# Minibinder variants against a bacterial acyl-CoA thioesterase

Target, a bacterial acyl-CoA thioesterase: MSVKTKSNISHDVHSISEMSNNSSYAKLLGLKVIEVSKGKARISLKLKQELLNPSKAPHGGAILSLADHTCGTAAMTLGPCVGGQFSVNFISSPKIDEDIVAEAWVIHNGRKTRIIEVEVKDQSDRLVAKGTAVGIVLE

Starting minibinder: SDRAEAELERAFAQFDEDELENIYEQIVFAYAFFLEAAEEEGDEEEVREVRRIFRRAFRALFKELARLRSQ

Here is the predicted structure of the unmutated complex.
Amino acid sequence: MSVKTKSNISHDVHSISEMSNNSSYAKLLGLKVIEVSKGKARISLKLKQELLNPSKAPHGGAILSLADHTCGTAAMTLGPCVGGQFSVNFISSPKIDEDIVAEAWVIHNGRKTRIIEVEVKDQSDRLVAKGTAVGIVLE
Amino acid sequence: SDRAEAELERAFAQFDEDELENIYEQIVFAYAFFLEAAEEEGDEEEVREVRRIFRRAFRALFKELARLRSQ
């Protein structure tokens, strides 16, 4: 007899990894899934010149998109969830043409809410951004 | 259950109309993913459960949107 999960909905981490890596949004931005496991995800992005606007403003949007996608991926490994609130602090500026990596962890998986922490780091392990997402559990 | 739906209504009540429209798009995306996954497994019980969960989420969302739009 198999051990039943908290959810009646099966969600294979491989399928979630494929969905996350192959979404139109991930392909448009160049997001690459490195690892997905229950309650956890790691996704990379190379910051390219194409992501600068003509005024050379900071690429905060790309960093936010990476962090948000990584939180969503981690959250969905534990069942259907939608993002409600997302808060991110920018800590340091990454270099152009370097990969940055987001790592997200579900730190609370309650009946109503799922809380995810995310860190974005450069290749020197320097903190680029840190954030928290509060997801709404649908099941 | 009515309790689960009321809890979702309460959670959605903290958002404005634009935020709820974004949440709607997220629910549609998640529904498509979980429904397709359940159908590919051929698990009729899981398909019914996915439909039940997401029907509840849509009802709670639309009730809140209707409330905001009637103000």

All structures and effects reported here were predicted by a structural model and remain unverified by experiment.

## 1. E7→K

Binder E7, in helix 1, formed a salt bridge with target R111 and lay against K112. With lysine, predicted affinity was lower than for the starting parent sequence. K7 hydrogen-bonded to the target backbone at R111 and E139, which probably did not repay the lost charge pairing.

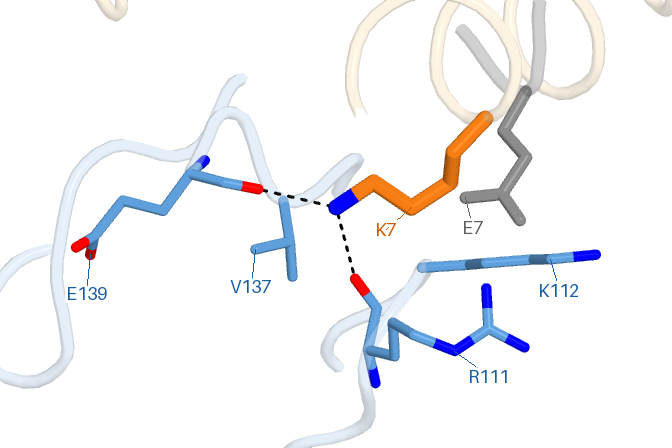
E7→K near target R111, K112, V137 and E139, with the old side chain gray, the new one orange and target residues blue. These views use one predicted model apiece and draw its polar contacts as dashes; the discussion ignores those that don't recur across predictions.

## 2. F33→W

In helix 2, F33 rested on target S15, I16 and M19. The variant underperformed in silico. W33 met target I16, M19, S20 and M76, while binder A11, F29 and F34 lost contacts, suggesting that the larger ring unsettled the packing in this setting.

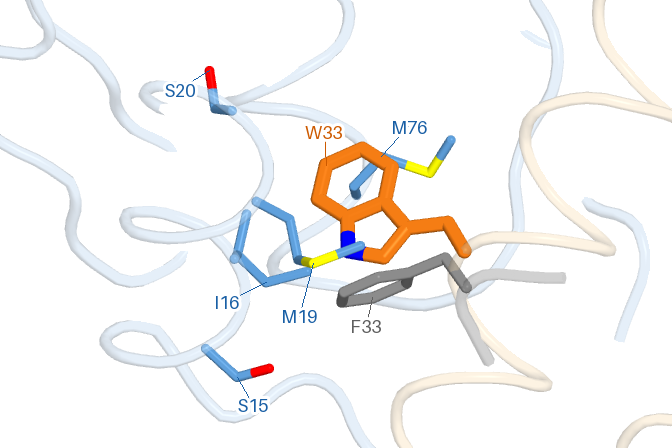
F33→W with target S15, I16, M19, S20 and M76.

## 3. L8→I/A11→D/Q26→M/F34→Q

L8 grazed target I136 to L138, and A11 touched I136. Q26 contacted target V82 and hydrogen-bonded to the G83 backbone, while F34 sat among target I9, H11, M76, G79 and P80. Predicted affinity was far lower, and no reliable pose emerged. Polar groups on hydrophobic surfaces and a lost hydrogen bond were both plausible causes.

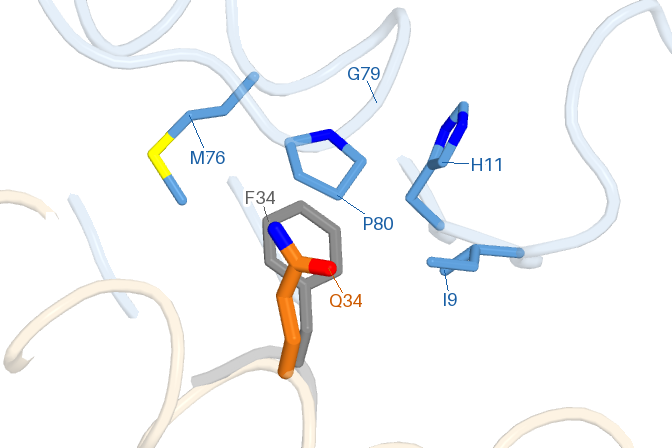
F34→Q, overlaid on the parent sequence's pose, with target I9, H11, M76, G79 and P80.

## 4. A30→Q

A30, in helix 2, had no consistent target contact. Glutamine outperformed it in silico, and this variant became the parent sequence. Q30 lay against target M76 and hydrogen-bonded to the C81 backbone, and binder I23 gained contact with target V82. The longer side chain apparently spanned a gap, bringing its amide to an available strand backbone.

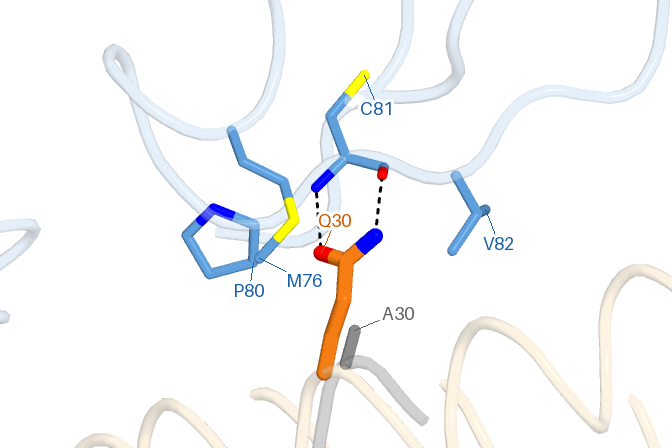
A30→Q with target M76, P80, C81 and V82.

## 5. A57→P

A57, in helix 3, touched target L138. The mutation lowered predicted affinity. Proline kept that contact, but binder I53 lost its packing on L138 and R56 lost its hydrogen bond to that residue's backbone. Lacking a backbone NH, proline probably distorted the helix.

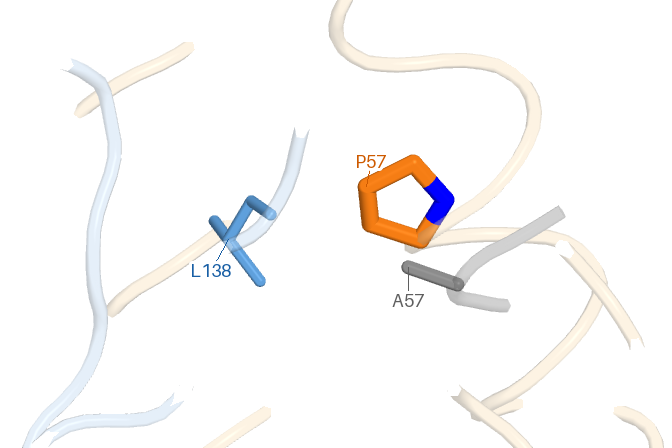
A57→P beside target L138.

## 6. Q30→V/F33→N

Q30 engaged target M76 and C81, and F33 covered target S15, I16, M19 and M76. The pair underperformed the parent sequence in silico. V30 touched target M76 and P80 without the hydrogen bond, and N33 reached only M19. Either loss could have mattered.

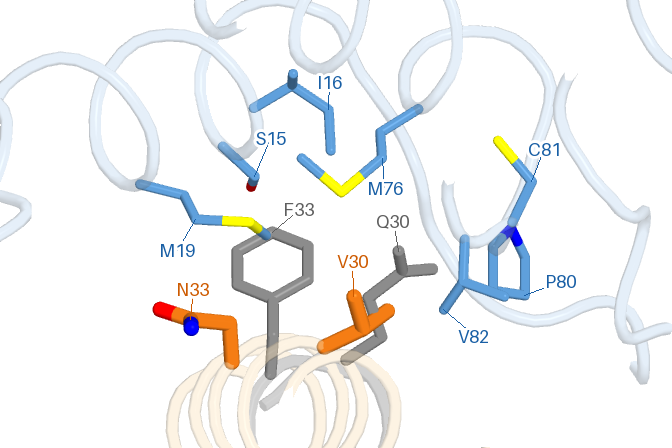
Q30→V/F33→N with target S15, I16, M19, M76, P80 and C81.

## 7. I53→V

I53, in helix 3, contacted target I9, L138 and E139. Predicted affinity was essentially unchanged, and the parent sequence was retained. Valine reached the same residues, so the extra methyl group seemed dispensable.

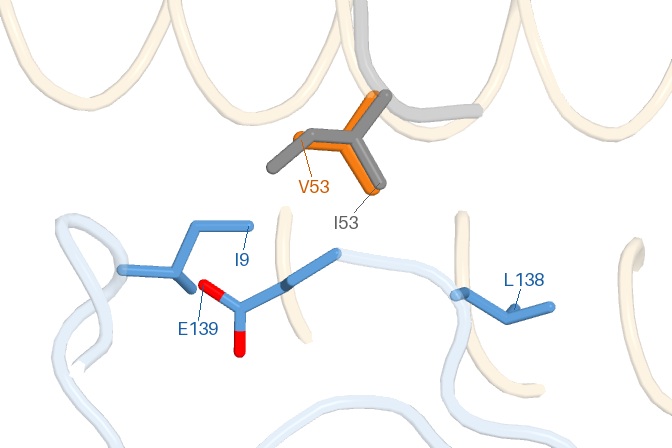
I53→V with target I9, L138 and E139.

## 8. E46→F/A57→L

In helix 3, E46 lay against target I9 and S10 and hydrogen-bonded to the S10 backbone, while A57 touched target L138. The variant underperformed by a wide margin in silico and could not be placed with confidence. Phenylalanine's side chain cannot make that hydrogen bond, and either bulkier residue may have crowded the interface.

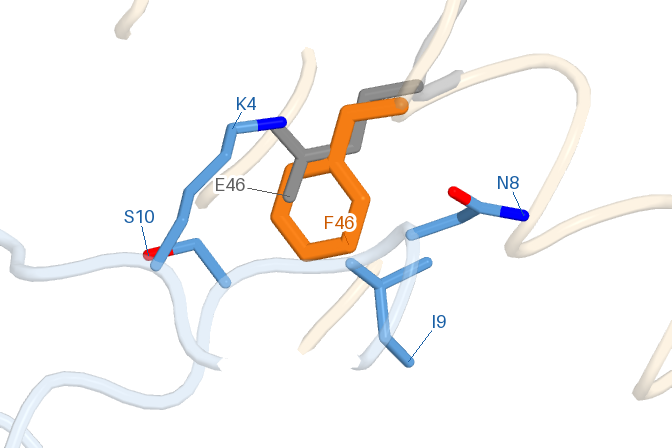
E46→F, overlaid on the parent sequence's pose, with target K4, N8, I9 and S10.

## 9. A11→V/F12→Y/F29→L/E49→L

A11 and F12 shared target I136, F29 touched target M19, and E49 met target N8 and I9. Predicted affinity came out lower. V11 kept its contact, but Y12 only skimmed the target, L29 lost steady contact, and L49 retained just I9. Thinner packing overall was a possible explanation.

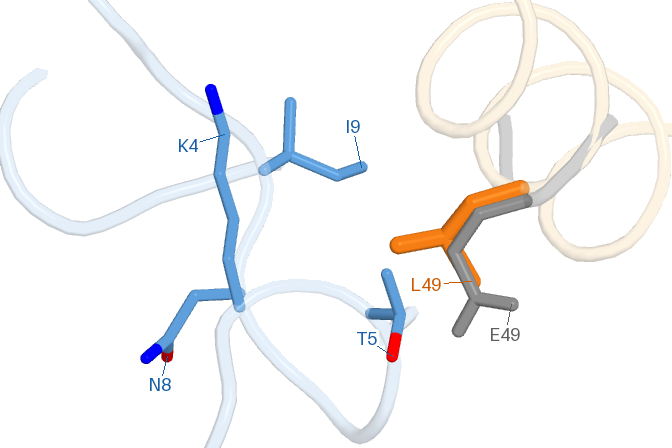
E49→L with target K4, T5, N8 and I9.

## 10. A4→K/F33→W/A37→K/F54→Y

A4 (helix 1) and A37 (helix 2) had no lasting contacts. F33 covered target S15, I16, M19 and M76, and F54 (helix 3) met target P80 and L138. Predicted affinity was higher, and all four mutations entered the parent sequence.

K4 hydrogen-bonded to the target backbone at V137 and E139, and K37 formed a salt bridge with target E18. W33 lay on target E18, M19 and N22, while Y54 kept the old contacts. The long lysines may have added polar anchors, although no mutation was isolated. Tryptophan, unfavorable alone in variant 2, sat differently here, so its effect may depend on its neighbors.

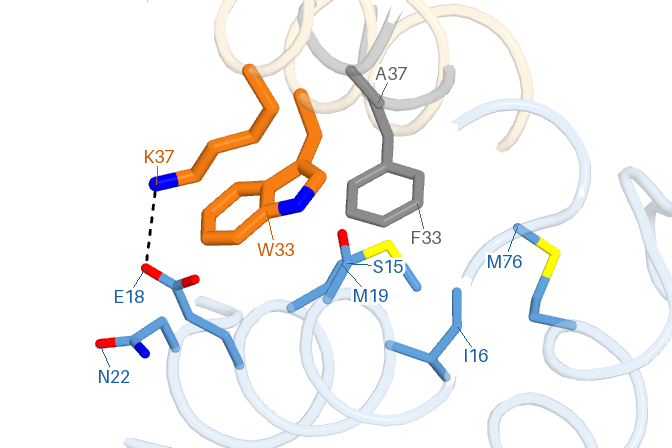
F33→W/A37→K with target S15, I16, E18, M19, N22 and M76.

## 11. I27→L/I53→V

I27, in helix 2, only brushed target V82, and I53 now contacted target P80, L138 and E139. This variant outperformed the parent sequence in silico and replaced it. L27 reached target V82 and L138, V53 met target I9, L138 and E139, and binder E46 regained a hydrogen bond to target S10 lost in variant 10. Leucine's branching may have suited this hydrophobic spot, as I53→V had been neutral alone, albeit in an earlier background.

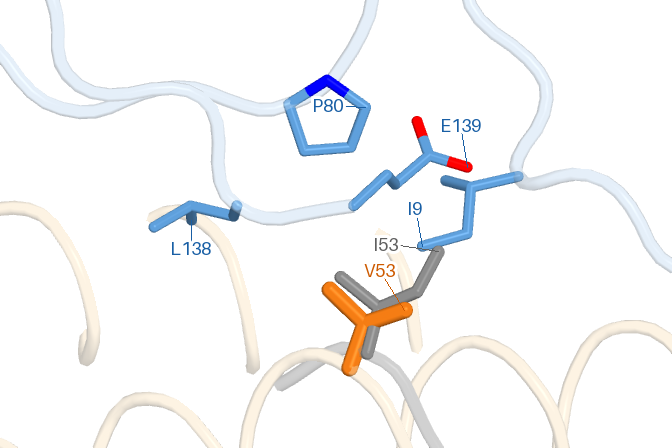
I53→V with target I9, P80, L138 and E139.

## 12. L27→I/K37→S/E46→Q/A57→E

L27 contacted target V82 and L138, K37 paired with target E18, E46 engaged target I9 and S10, and A57 grazed L138. Together the mutations gave a much lower predicted affinity. I27 scarcely reached V82 and S37 lost the salt bridge, although Q46 hydrogen-bonded to the target backbone at N8 and S10. E57 put a charge against hydrophobic L138, which probably compounded the losses.

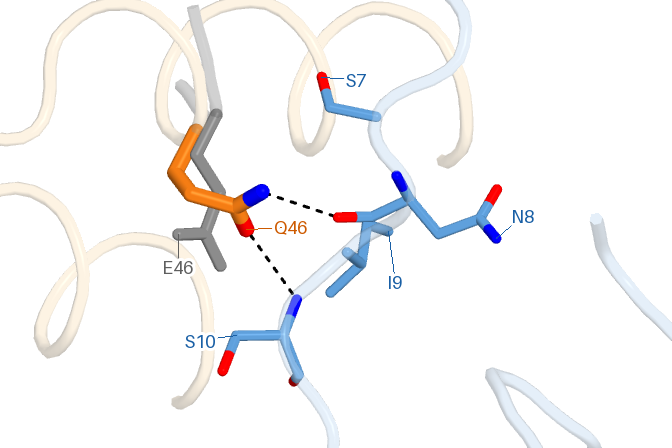
E46→Q with target S7, N8, I9 and S10.

## 13. Q30→I/E44→A

Q30 held target M76 and the C81 backbone, whereas E44, in helix 3, had no stable partner. In silico, the variant underperformed. I30 kept M76 but lost the hydrogen bond, the likelier cause because A44 also stayed off the target.

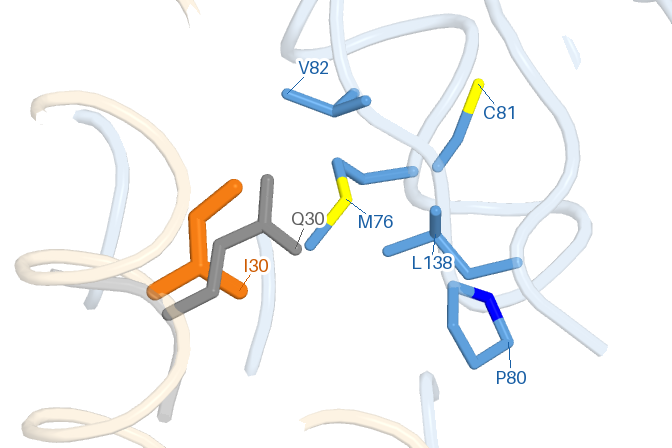
Q30→I with target M76, P80, C81, V82 and L138.

## 14. I23→V/D43→G

I23, in helix 2, touched target V82, and loop residue D43 made no persistent contact. The variant roughly matched the parent sequence in silico and was not carried forward. V23 still reached V82 and G43 remained uninvolved, which probably explained the tolerance.

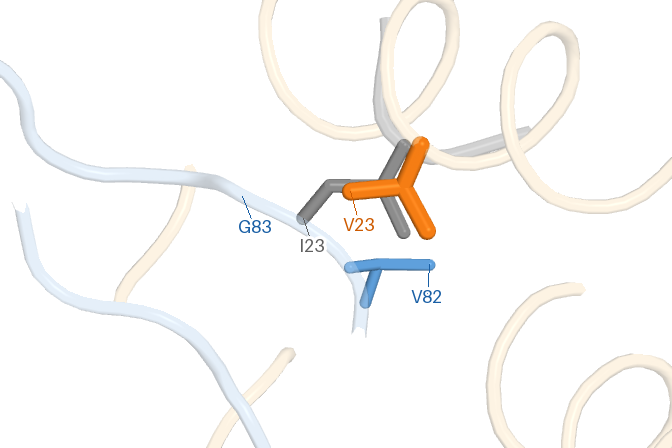
I23→V with target V82 and G83.

## 15. Q30→I/F34→E

Q30 engaged target M76 and C81, and F34 now nestled against target I9, M19 and M76. Predicted affinity fell. I30 again lacked the hydrogen bond, and E34 traded the ring's contacts for a hydrogen bond to target H11. A carboxylate likely suited that hydrophobic patch poorly, though its share of the effect was unresolved.

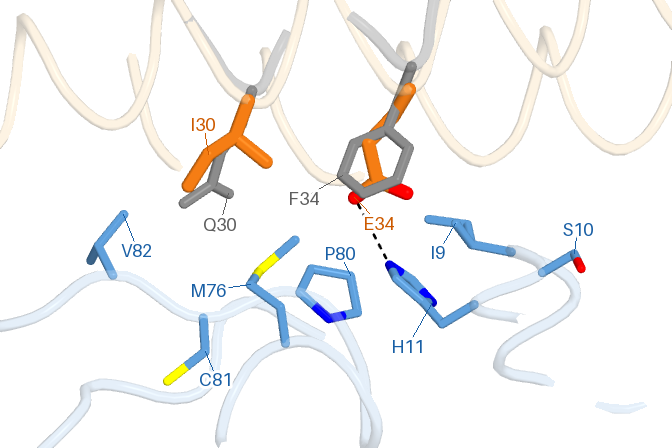
Q30→I/F34→E with target I9, H11, M76, P80 and C81.

## 16. E7→R/F29→Q/Q30→I/E45→D

E7 paired with target R111, F29 lay on target M19 and S23, Q30 bonded to target C81, and E45 brushed target T5 and S7. The variant underperformed severely in silico. R7 exchanged the salt bridge for backbone hydrogen bonds to target V137 and E139, while binder K4 lost its own bond to V137. Q29 disengaged, I30 kept only target M76, and D45 grazed target K4. Several losses probably accumulated.

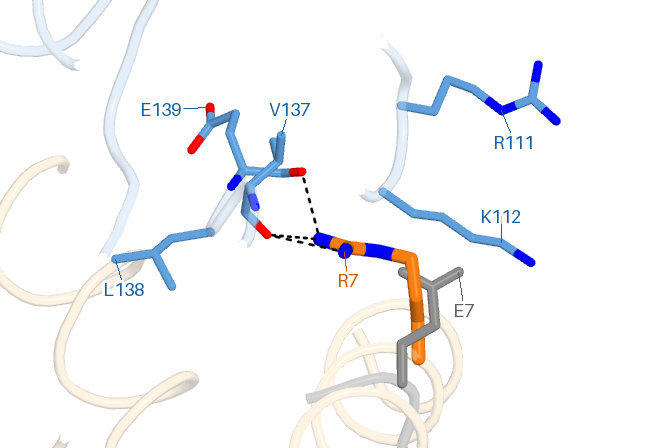
E7→R with target R111, K112, V137, L138 and E139.

## 17. F29→G/E49→A

F29 contacted target M19 and S23. E49 touched target S7 and I9, close to the like charge of target E139. Predicted affinity held about level, and the parent sequence stayed. G29 had no steady contact and A49 only faint ones, so the contacts did not explain the result, although relieved repulsion might have offset lost packing.

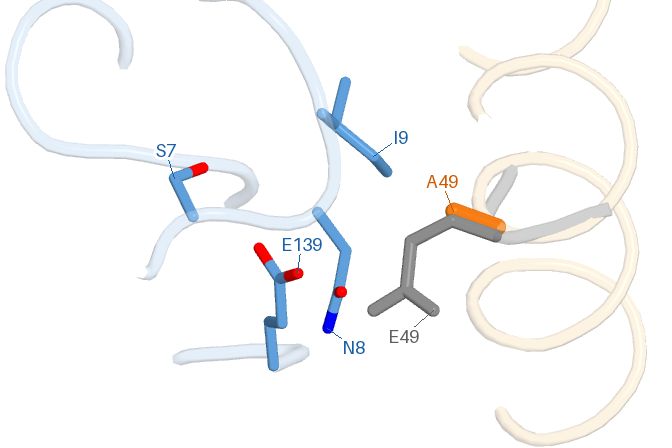
E49→A with target S7, N8, I9 and E139.

## 18. E7→A/F12→L/F29→I/D43→N

E7 engaged target R111 and K112, F12 lay on target I136, F29 met target M19 and S23, and D43 had no regular partner. Predicted affinity was lower. L12 scarcely reached I136, and the other new residues made no lasting contact. Since positions 29 and 43 had tolerated glycine, the losses at 7 and 12 were the likelier causes.

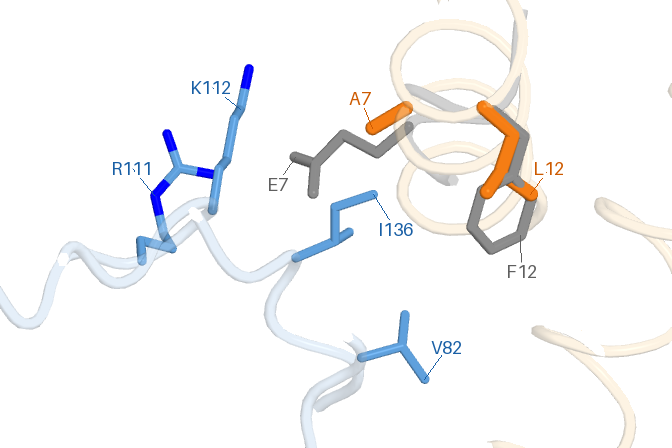
E7→A/F12→L with target V82, R111, K112 and I136.

## The resulting design and the target's preferences

Variant 11 was the best overall, carrying A4→K/I27→L/A30→Q/F33→W/A37→K/I53→V/F54→Y. It far outperformed the starting design in silico, with a confidently modelled interface.

Final sequence: SDRKEAELERAFAQFDEDELENIYEQLVFQYAWFLEKAEEEGDEEEVREVRRVYRRAFRALFKELARLRSQ

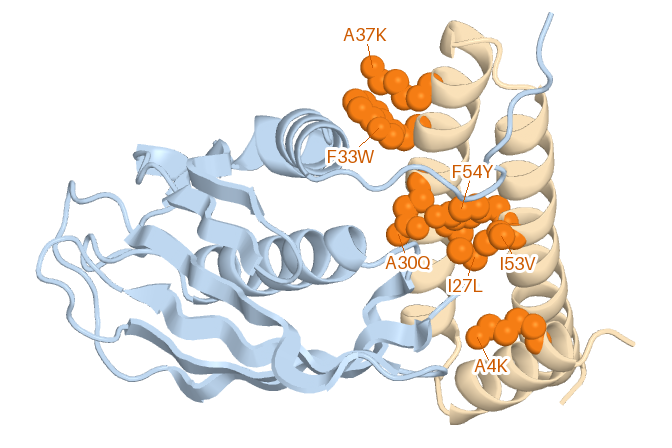
The final complex, with the target pale blue, the binder pale orange and side chains that differ from the start as orange spheres.

The predictions favored hydrophobic packing from all three binder helices. A11, F12 and loop residue F15 covered target I136, and I23 and L27 met target V82. Aromatic W33 and F34 shared target M19, while V50, V53 and Y54 together covered target I9, P80 and L138.

They also favored polar side chains long enough to reach the target's backbone. Binder Q30, bonded to target C81, was the only gain traced to a single mutation. Binder K4, Q26, E46 and R56 made similar bonds. Complementary charges completed the interface, with an acid at binder position 7 facing target R111 and a base at 37 facing target E18.

Binder positions 23, 29, 43, 49 and 53 tolerated smaller residues. The predictions disfavored a positive charge at 7 and proline at 57. On the weaker evidence of combined mutations, they also disfavored valine or isoleucine at 30, polar replacements for the rings at 33 and 34, and bulk or charge at 57.